Shaping a minibinder against a Burkholderiales immunity protein

The target is an Immunity protein 52 domain-containing protein from Burkholderiales.

Target sequence: MVAAFHPAVIEASPDGYFEKQVFDDKPGVGWMLYLPKIITQQQVPEAHALIPVPEAGKRQTGTIIVSVTDAPFSVDNPEHVAIANRIEIRLVDQDLLPAYVDI

Starting binder sequence: EEEEALEELLEIIEALFRVARRFKNPYITLFAYLLLALVKEVEEAEEGPEEVTVEVELGGQTFYIRVFIASRRSRRRRRRRRRRRRLLRRRRRQ

The predicted pose of the binder on its target:
């Protein structure tokens, strides 16, 4: 049994965010992005939340990156879009964001 | 198989609910419910697609949740086509 059942990436974004994400060939953060990597706040300080998967105290297999925690993400809110964009840029800088072709 | 993919997704959803309760943040709770909608799509798509897309309404917006299952190069090309289909849908609405 191989680990082929791991979700590689989960994107959660409003319809209009795809036109505003930073990298066309890579997943966008938008509101939330799951990556099968251990990601720390020190690596991505721009994220408003980084949620380990599974819970703390168990072997972490992934991280949920959250751009906005105090409201639903709104594509019409330029502050929300800017936060998501900065997280995407930081993820690339940290070599954490795979291109779609590499997933 | 489909049971293992569902188990991984359920662990992700459980993590969101734990954090939502810890921070007392209903918006993270709402996102966990958005991910829960994916459970049904993953179950229904167990033999077909390696990418699942679920559409959910939240806060007056349509959110798309896209799940990519780790696999081969042909799945990557399919993901690019789904992104372009969403852009075409927006043009039709205009």

All structures and outcomes here are computed predictions, and none comes from an experiment.

What happens when the binder takes F to H at position 63, G to P at position 48 and R to Y at position 82? Predicted affinity rises, and this design becomes the baseline for the next round. On the binder's second strand, H63 keeps phenylalanine's contacts with target S13, P14 and W31, but hydrogen bonds to the backbone of target F73 instead of resting against that residue. In the third helix, Y82 reaches target D25 and Y100, where arginine has no lasting partner. Loop position 48 makes no stable contact either way. The gain cannot be assigned to any one replacement.

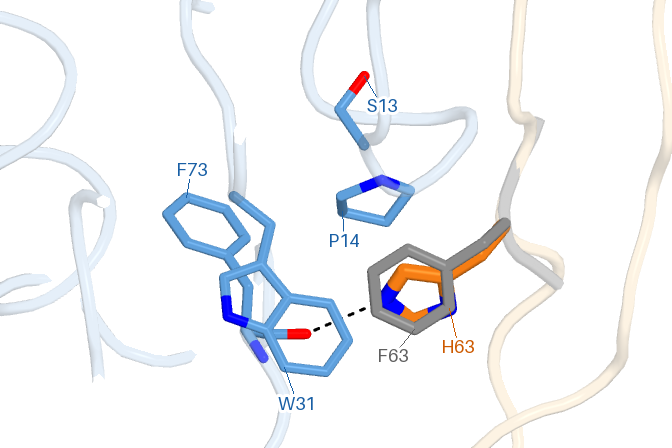
F to H at position 63, with the old side chain gray, the new one orange and target S13, P14, W31 and F73 blue. These views use one predicted model apiece and draw its polar contacts as dashes; the discussion ignores those that don't recur across predictions.

How does the binder respond to Y to R at position 27 and R to T at position 66? Predicted affinity falls, so the baseline stays. In the second helix, R27 touches target W31 and P72 as tyrosine does. On the second strand, T66 keeps the backbone hydrogen bond to target E11 but loses arginine's salt bridge to it. That missing charge pair is a plausible cause, though the replacements are not separated.

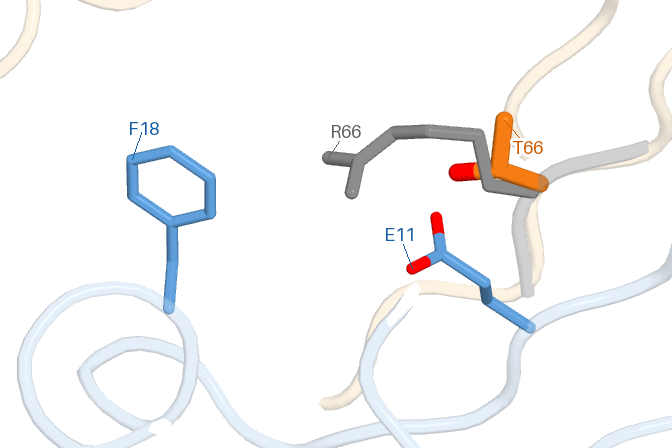
R to T at position 66, with target E11 and F18.

What about H to F at position 63, together with I to V at position 69? Predicted affinity holds about level, and neither is kept. Binder F63 trades the hydrogen bond to target F73 back for nonpolar contact, while V69, farther along the strand, still meets target F5. Either ring seems acceptable at position 63, which suggests that histidine alone does not explain the first round's gain.

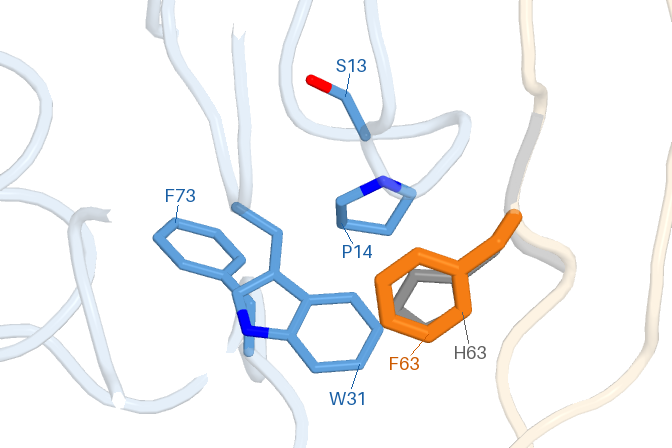
H to F at position 63, among target S13, P14, W31 and F73.

Where do Q to N at position 61, P to A at position 48 and R to K at position 89 lead? To a fall in predicted affinity, so all are dropped. On the second strand, Q61 hydrogen bonds to target S74, D76 and the backbone of V75. Asparagine, one carbon shorter, only grazes S74, so lost reach may be the problem. Binder A48 brushes target A4, and K89 in the third helix gains closer contact with target F18 and E19 and a salt bridge to D24, apparently without compensating.

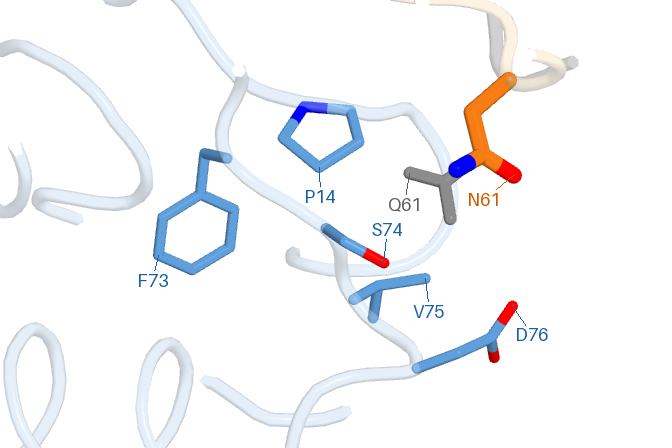
Q to N at position 61, beside target S74, V75 and D76.

What comes of Y to V at position 64, R to K at position 86 and R to G at position 89? There is little change in predicted affinity, and the baseline stands. Like tyrosine, V64 on the second strand pairs with the backbone of target S13 and touches D15, and backbone pairing needs no aromatic ring. The replacements in the third helix give up only glancing contacts with target D24, F18 and E19.

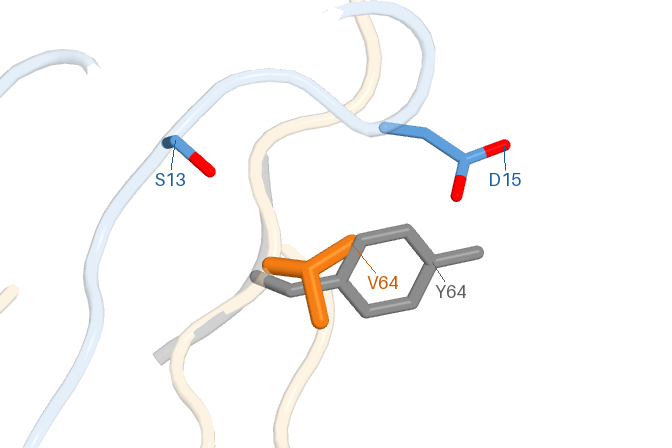
Y to V at position 64, with target S13 and D15.

How does Q to E at position 61 fare alone? Predicted affinity stays about the same, so glutamine remains. Glutamate has a similar length and preserves the hydrogen bonds to target S74 and the V75 backbone. It loses the bond to target D76 and puts a like charge nearby, at no clear cost. Taken with the asparagine round, this suggests that reach matters more than charge here.

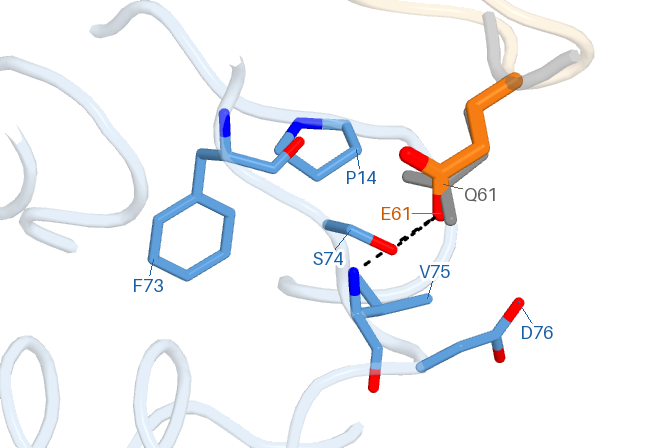
Q to E at position 61, beside target S74, V75 and D76.

What does A to L at position 5 do? Predicted affinity rises sharply, and L5 joins the baseline. Alanine, in the binder's first helix, scarcely reaches target F5, whereas leucine lies against both F5 and H6. A larger nonpolar side chain probably buries these rings more fully. Other contacts shift too, with binder L16 now meeting target M32, but this lone replacement accounts for the gain.

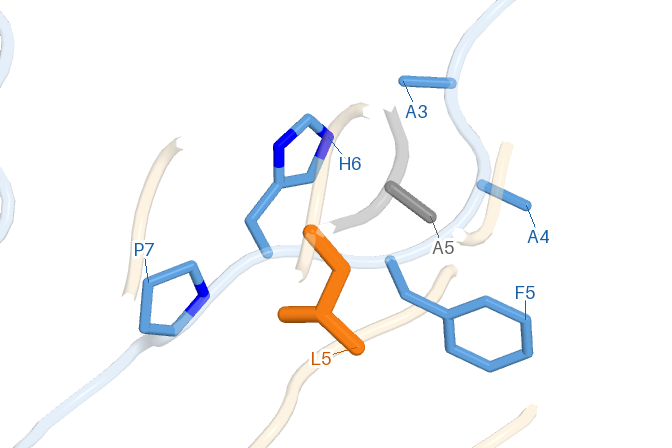
A to L at position 5, with target A3 through P7.

What follows from Y to V at position 64 with I to V at position 65? Predicted affinity falls, and the pair is set aside. In this baseline, Y64 leans on target S13, P14 and D15, while valine retains only the D15 contact and the backbone bond to S13. Its strand neighbor at position 65 skims target I10, E11 and A12 in either form. Shrinking both may loosen local packing, but the contacts do not settle which matters.

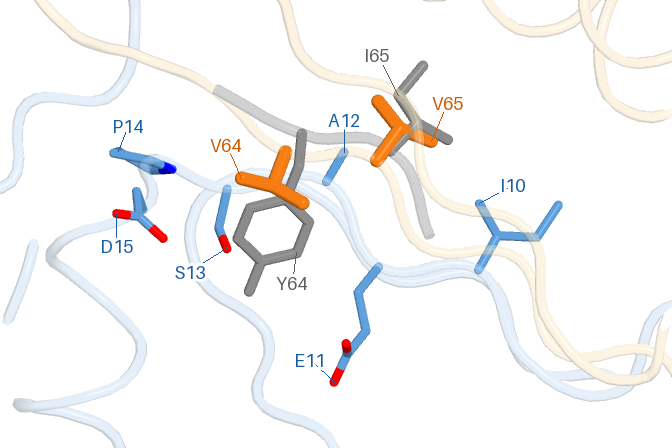
Y to V at position 64 and I to V at position 65, along target I10 through D15.

And G to A at position 59 with A to G at position 70? Predicted affinity hardly moves, leaving the baseline as it is. Loop residue A59 gains a contact with target P72. On the second strand, G70 keeps the backbone pairing with target H6 and adds a hydrogen bond to it. Because that pairing uses the main chain, alanine's methyl group seems dispensable.

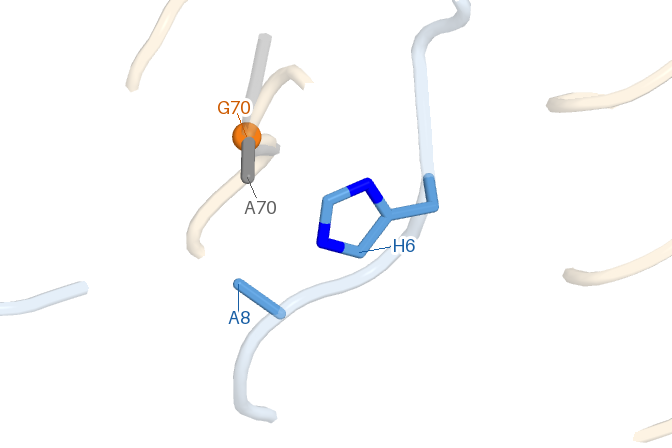
A to G at position 70, near target H6 and A8.

What is the effect of L to Q at position 5 and R to P at position 86? Predicted affinity falls steeply, and both are discarded. Polar Q5 touches target A4 and F5 but loses leucine's contact with H6. Binder P86 gives up arginine's salt bridge and hydrogen bond to target D24, and proline may also distort the third helix. Either replacement could be costly.

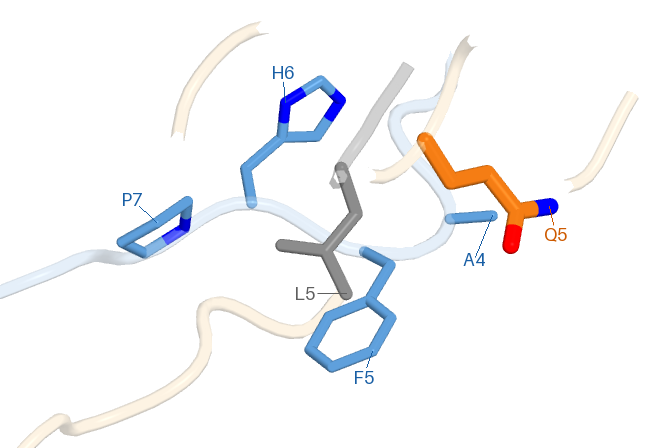
L to Q at position 5, with target A4 through P7.

How do L to I at position 5 and F to H at position 68 compare with the baseline? Predicted affinity falls, so neither is adopted. Binder I5 touches target F5 but misses H6, hinting that shape matters as well as greasiness. On the second strand, H68 keeps its backbone pairing and its contacts with target V9 and Y100, loses I103 and gains a hydrogen bond to E11. The cost could lie at either site.

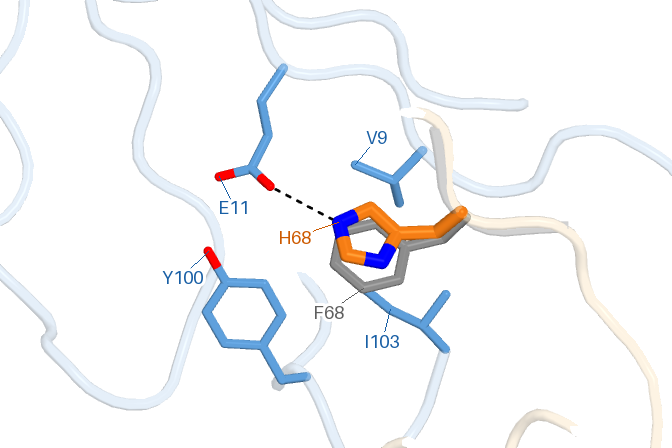
F to H at position 68, among target V9, E11, Y100 and I103.

What if E to N at position 8 accompanies Y to V at position 64? Predicted affinity falls, and the baseline is unchanged. In the first helix, N8 exchanges glutamate's hydrogen bond to target H6 for bonds to Y34 and the A8 backbone. Binder V64 loses side-chain contact with target S13 and P14 while reaching F18. Losing the H6 bond may contribute, although it is not tested alone.

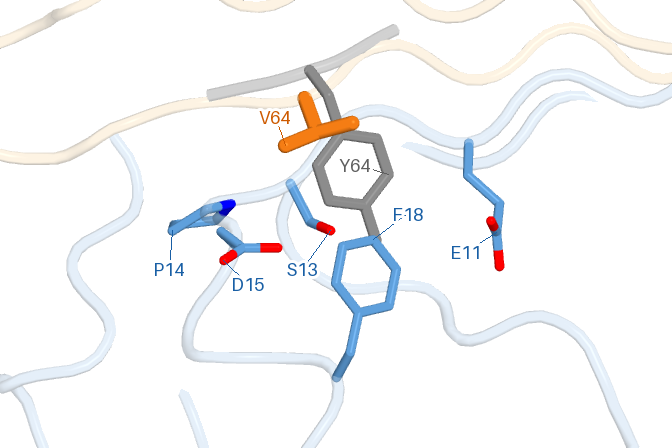
Y to V at position 64, with target S13, P14, D15 and F18.

What results from Y to F at position 27, F to D at position 31 and R to I at position 75? Predicted affinity falls, and none carries forward. In the second helix, F31 nestles against target A12, W31 and M32, while aspartate retains only M32. Placing a charge on this nonpolar patch is the likeliest penalty. Binder F27 preserves tyrosine's contacts, and I75 in the third helix loses only faint ones with the target's tail.

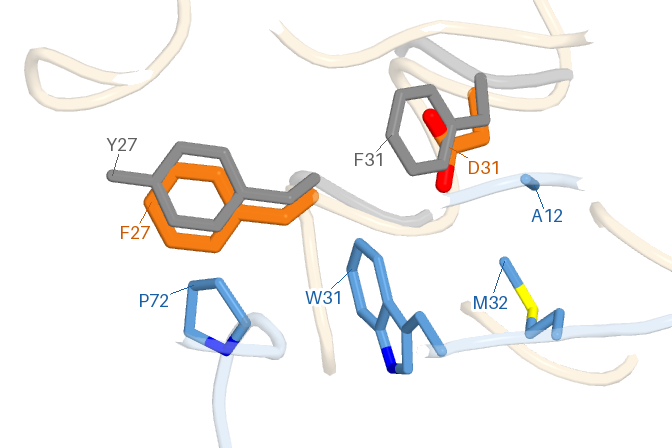
F to D at position 31 and Y to F at position 27, with target A12, W31, M32 and P72.

How about R to Y at position 18 and P to M at position 48? Predicted affinity is essentially unchanged, and the baseline stays. In the first helix, Y18 forfeits a salt bridge to target E55 and a hydrogen bond to the P52 backbone, but still touches E55 and adds I51, perhaps an even trade. Loop position 48 now contacts target F5 with either side chain.

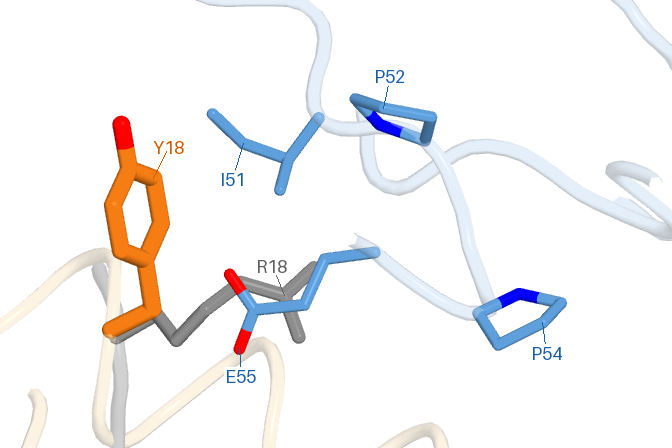
R to Y at position 18, near target I51, P52, P54 and E55.

What happens with F to I at position 31 and Y to V at position 64? Predicted affinity rises, and both enter the baseline. Binder I31 loses target A12 but, unlike aspartate, keeps nonpolar contact with W31 and M32. Binder V64 sheds side-chain contact with target S13 and P14 while keeping its backbone pairing, and binder H63 regains target W31. The contacts do not clearly explain the gain. Earlier rounds containing V64 bring no rise, which points toward I31 without isolating it.

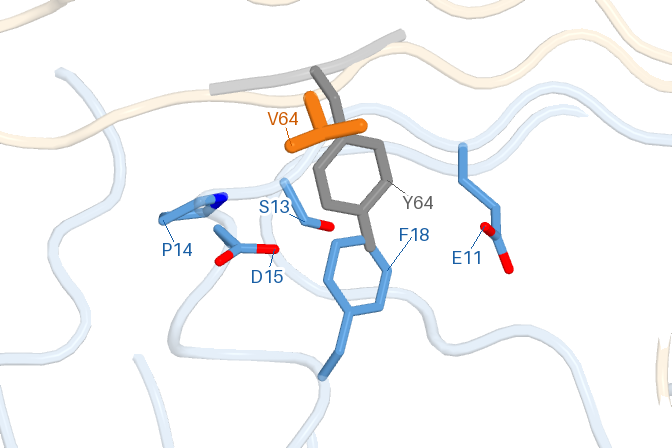
Y to V at position 64, alongside target E11, S13, P14, D15 and F18.

Where do L to E at position 16, H to Y at position 63 and A to I at position 70 take the design? Predicted affinity falls, so the baseline holds. In the first helix, E16 still meets target M32 and I64, but sets a charge against these greasy side chains, a probable cost. Binder Y63 adds contact with target F73, and I70 with target A8 and I103, so added contact alone does not ensure a better prediction.

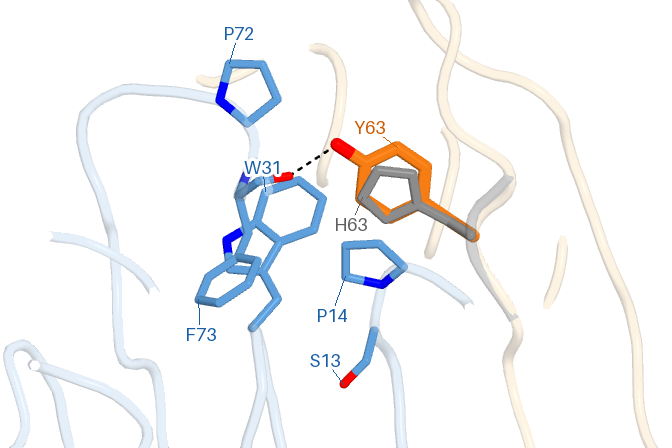
H to Y at position 63, among target S13, P14, W31, P72 and F73.

What does I to L at position 69 change? Predicted affinity falls, and isoleucine stays. This strand residue touches target F5 as isoleucine but P7 as leucine. Valine, tolerated in an earlier round, also keeps F5. Both isoleucine and valine branch close to the backbone, which suits strands and may hold the side chain toward that ring.

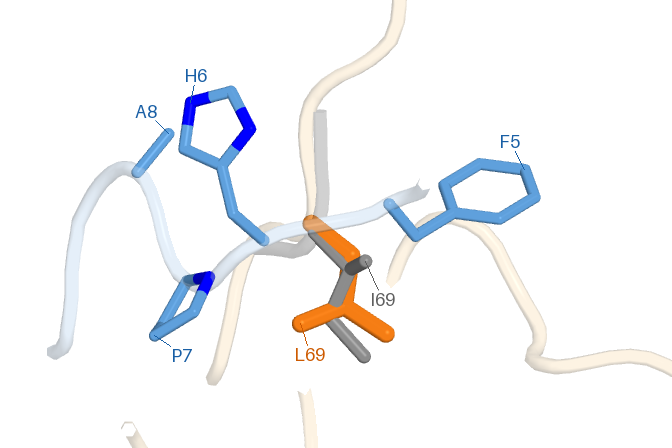
I to L at position 69, with target F5 through A8.

The best design overall carries L5, I31, P48, H63, V64 and Y82. Its predicted affinity is far above the starting design's, and its interface is modelled with confidence.

Final binder sequence: EEEELLEELLEIIEALFRVARRFKNPYITLIAYLLLALVKEVEEAEEPPEEVTVEVELGGQTHVIRVFIASRRSRRRRRRRYRRRRLLRRRRRQ

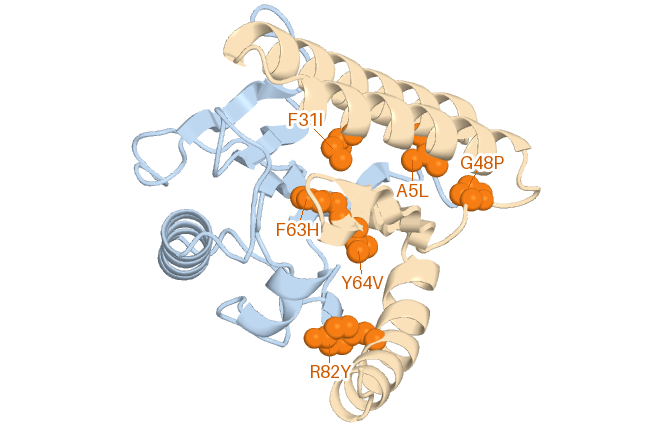
The final complex, with the target pale blue, the binder pale orange and side chains that differ from the start as orange spheres.

The predictions favor a binder that fits closely around target F5 and H6. The clearest evidence is for leucine at binder position 5 and for isoleucine over leucine at position 69. They also appear to favor nonpolar side chains at positions 16 and 31, facing the patch formed by target W31, M32 and I64.

Binder positions 62, 64, 66, 68 and 70 pair with the target's backbone, and smaller side chains can be tolerated at 64 and 70. Along that strand, the favored designs have a long polar residue at 61, a ring at 63, arginine at 66 for target E11 and phenylalanine at 68. In the helices, they keep binder E8, Y82 and R86.

The predictions argue against acidic residues at binder positions 16 and 31, shorter side chains at 8, 61 and 66, glutamine or isoleucine at 5, and proline at 86. Each of those warnings comes from combined replacements, so each remains an inference.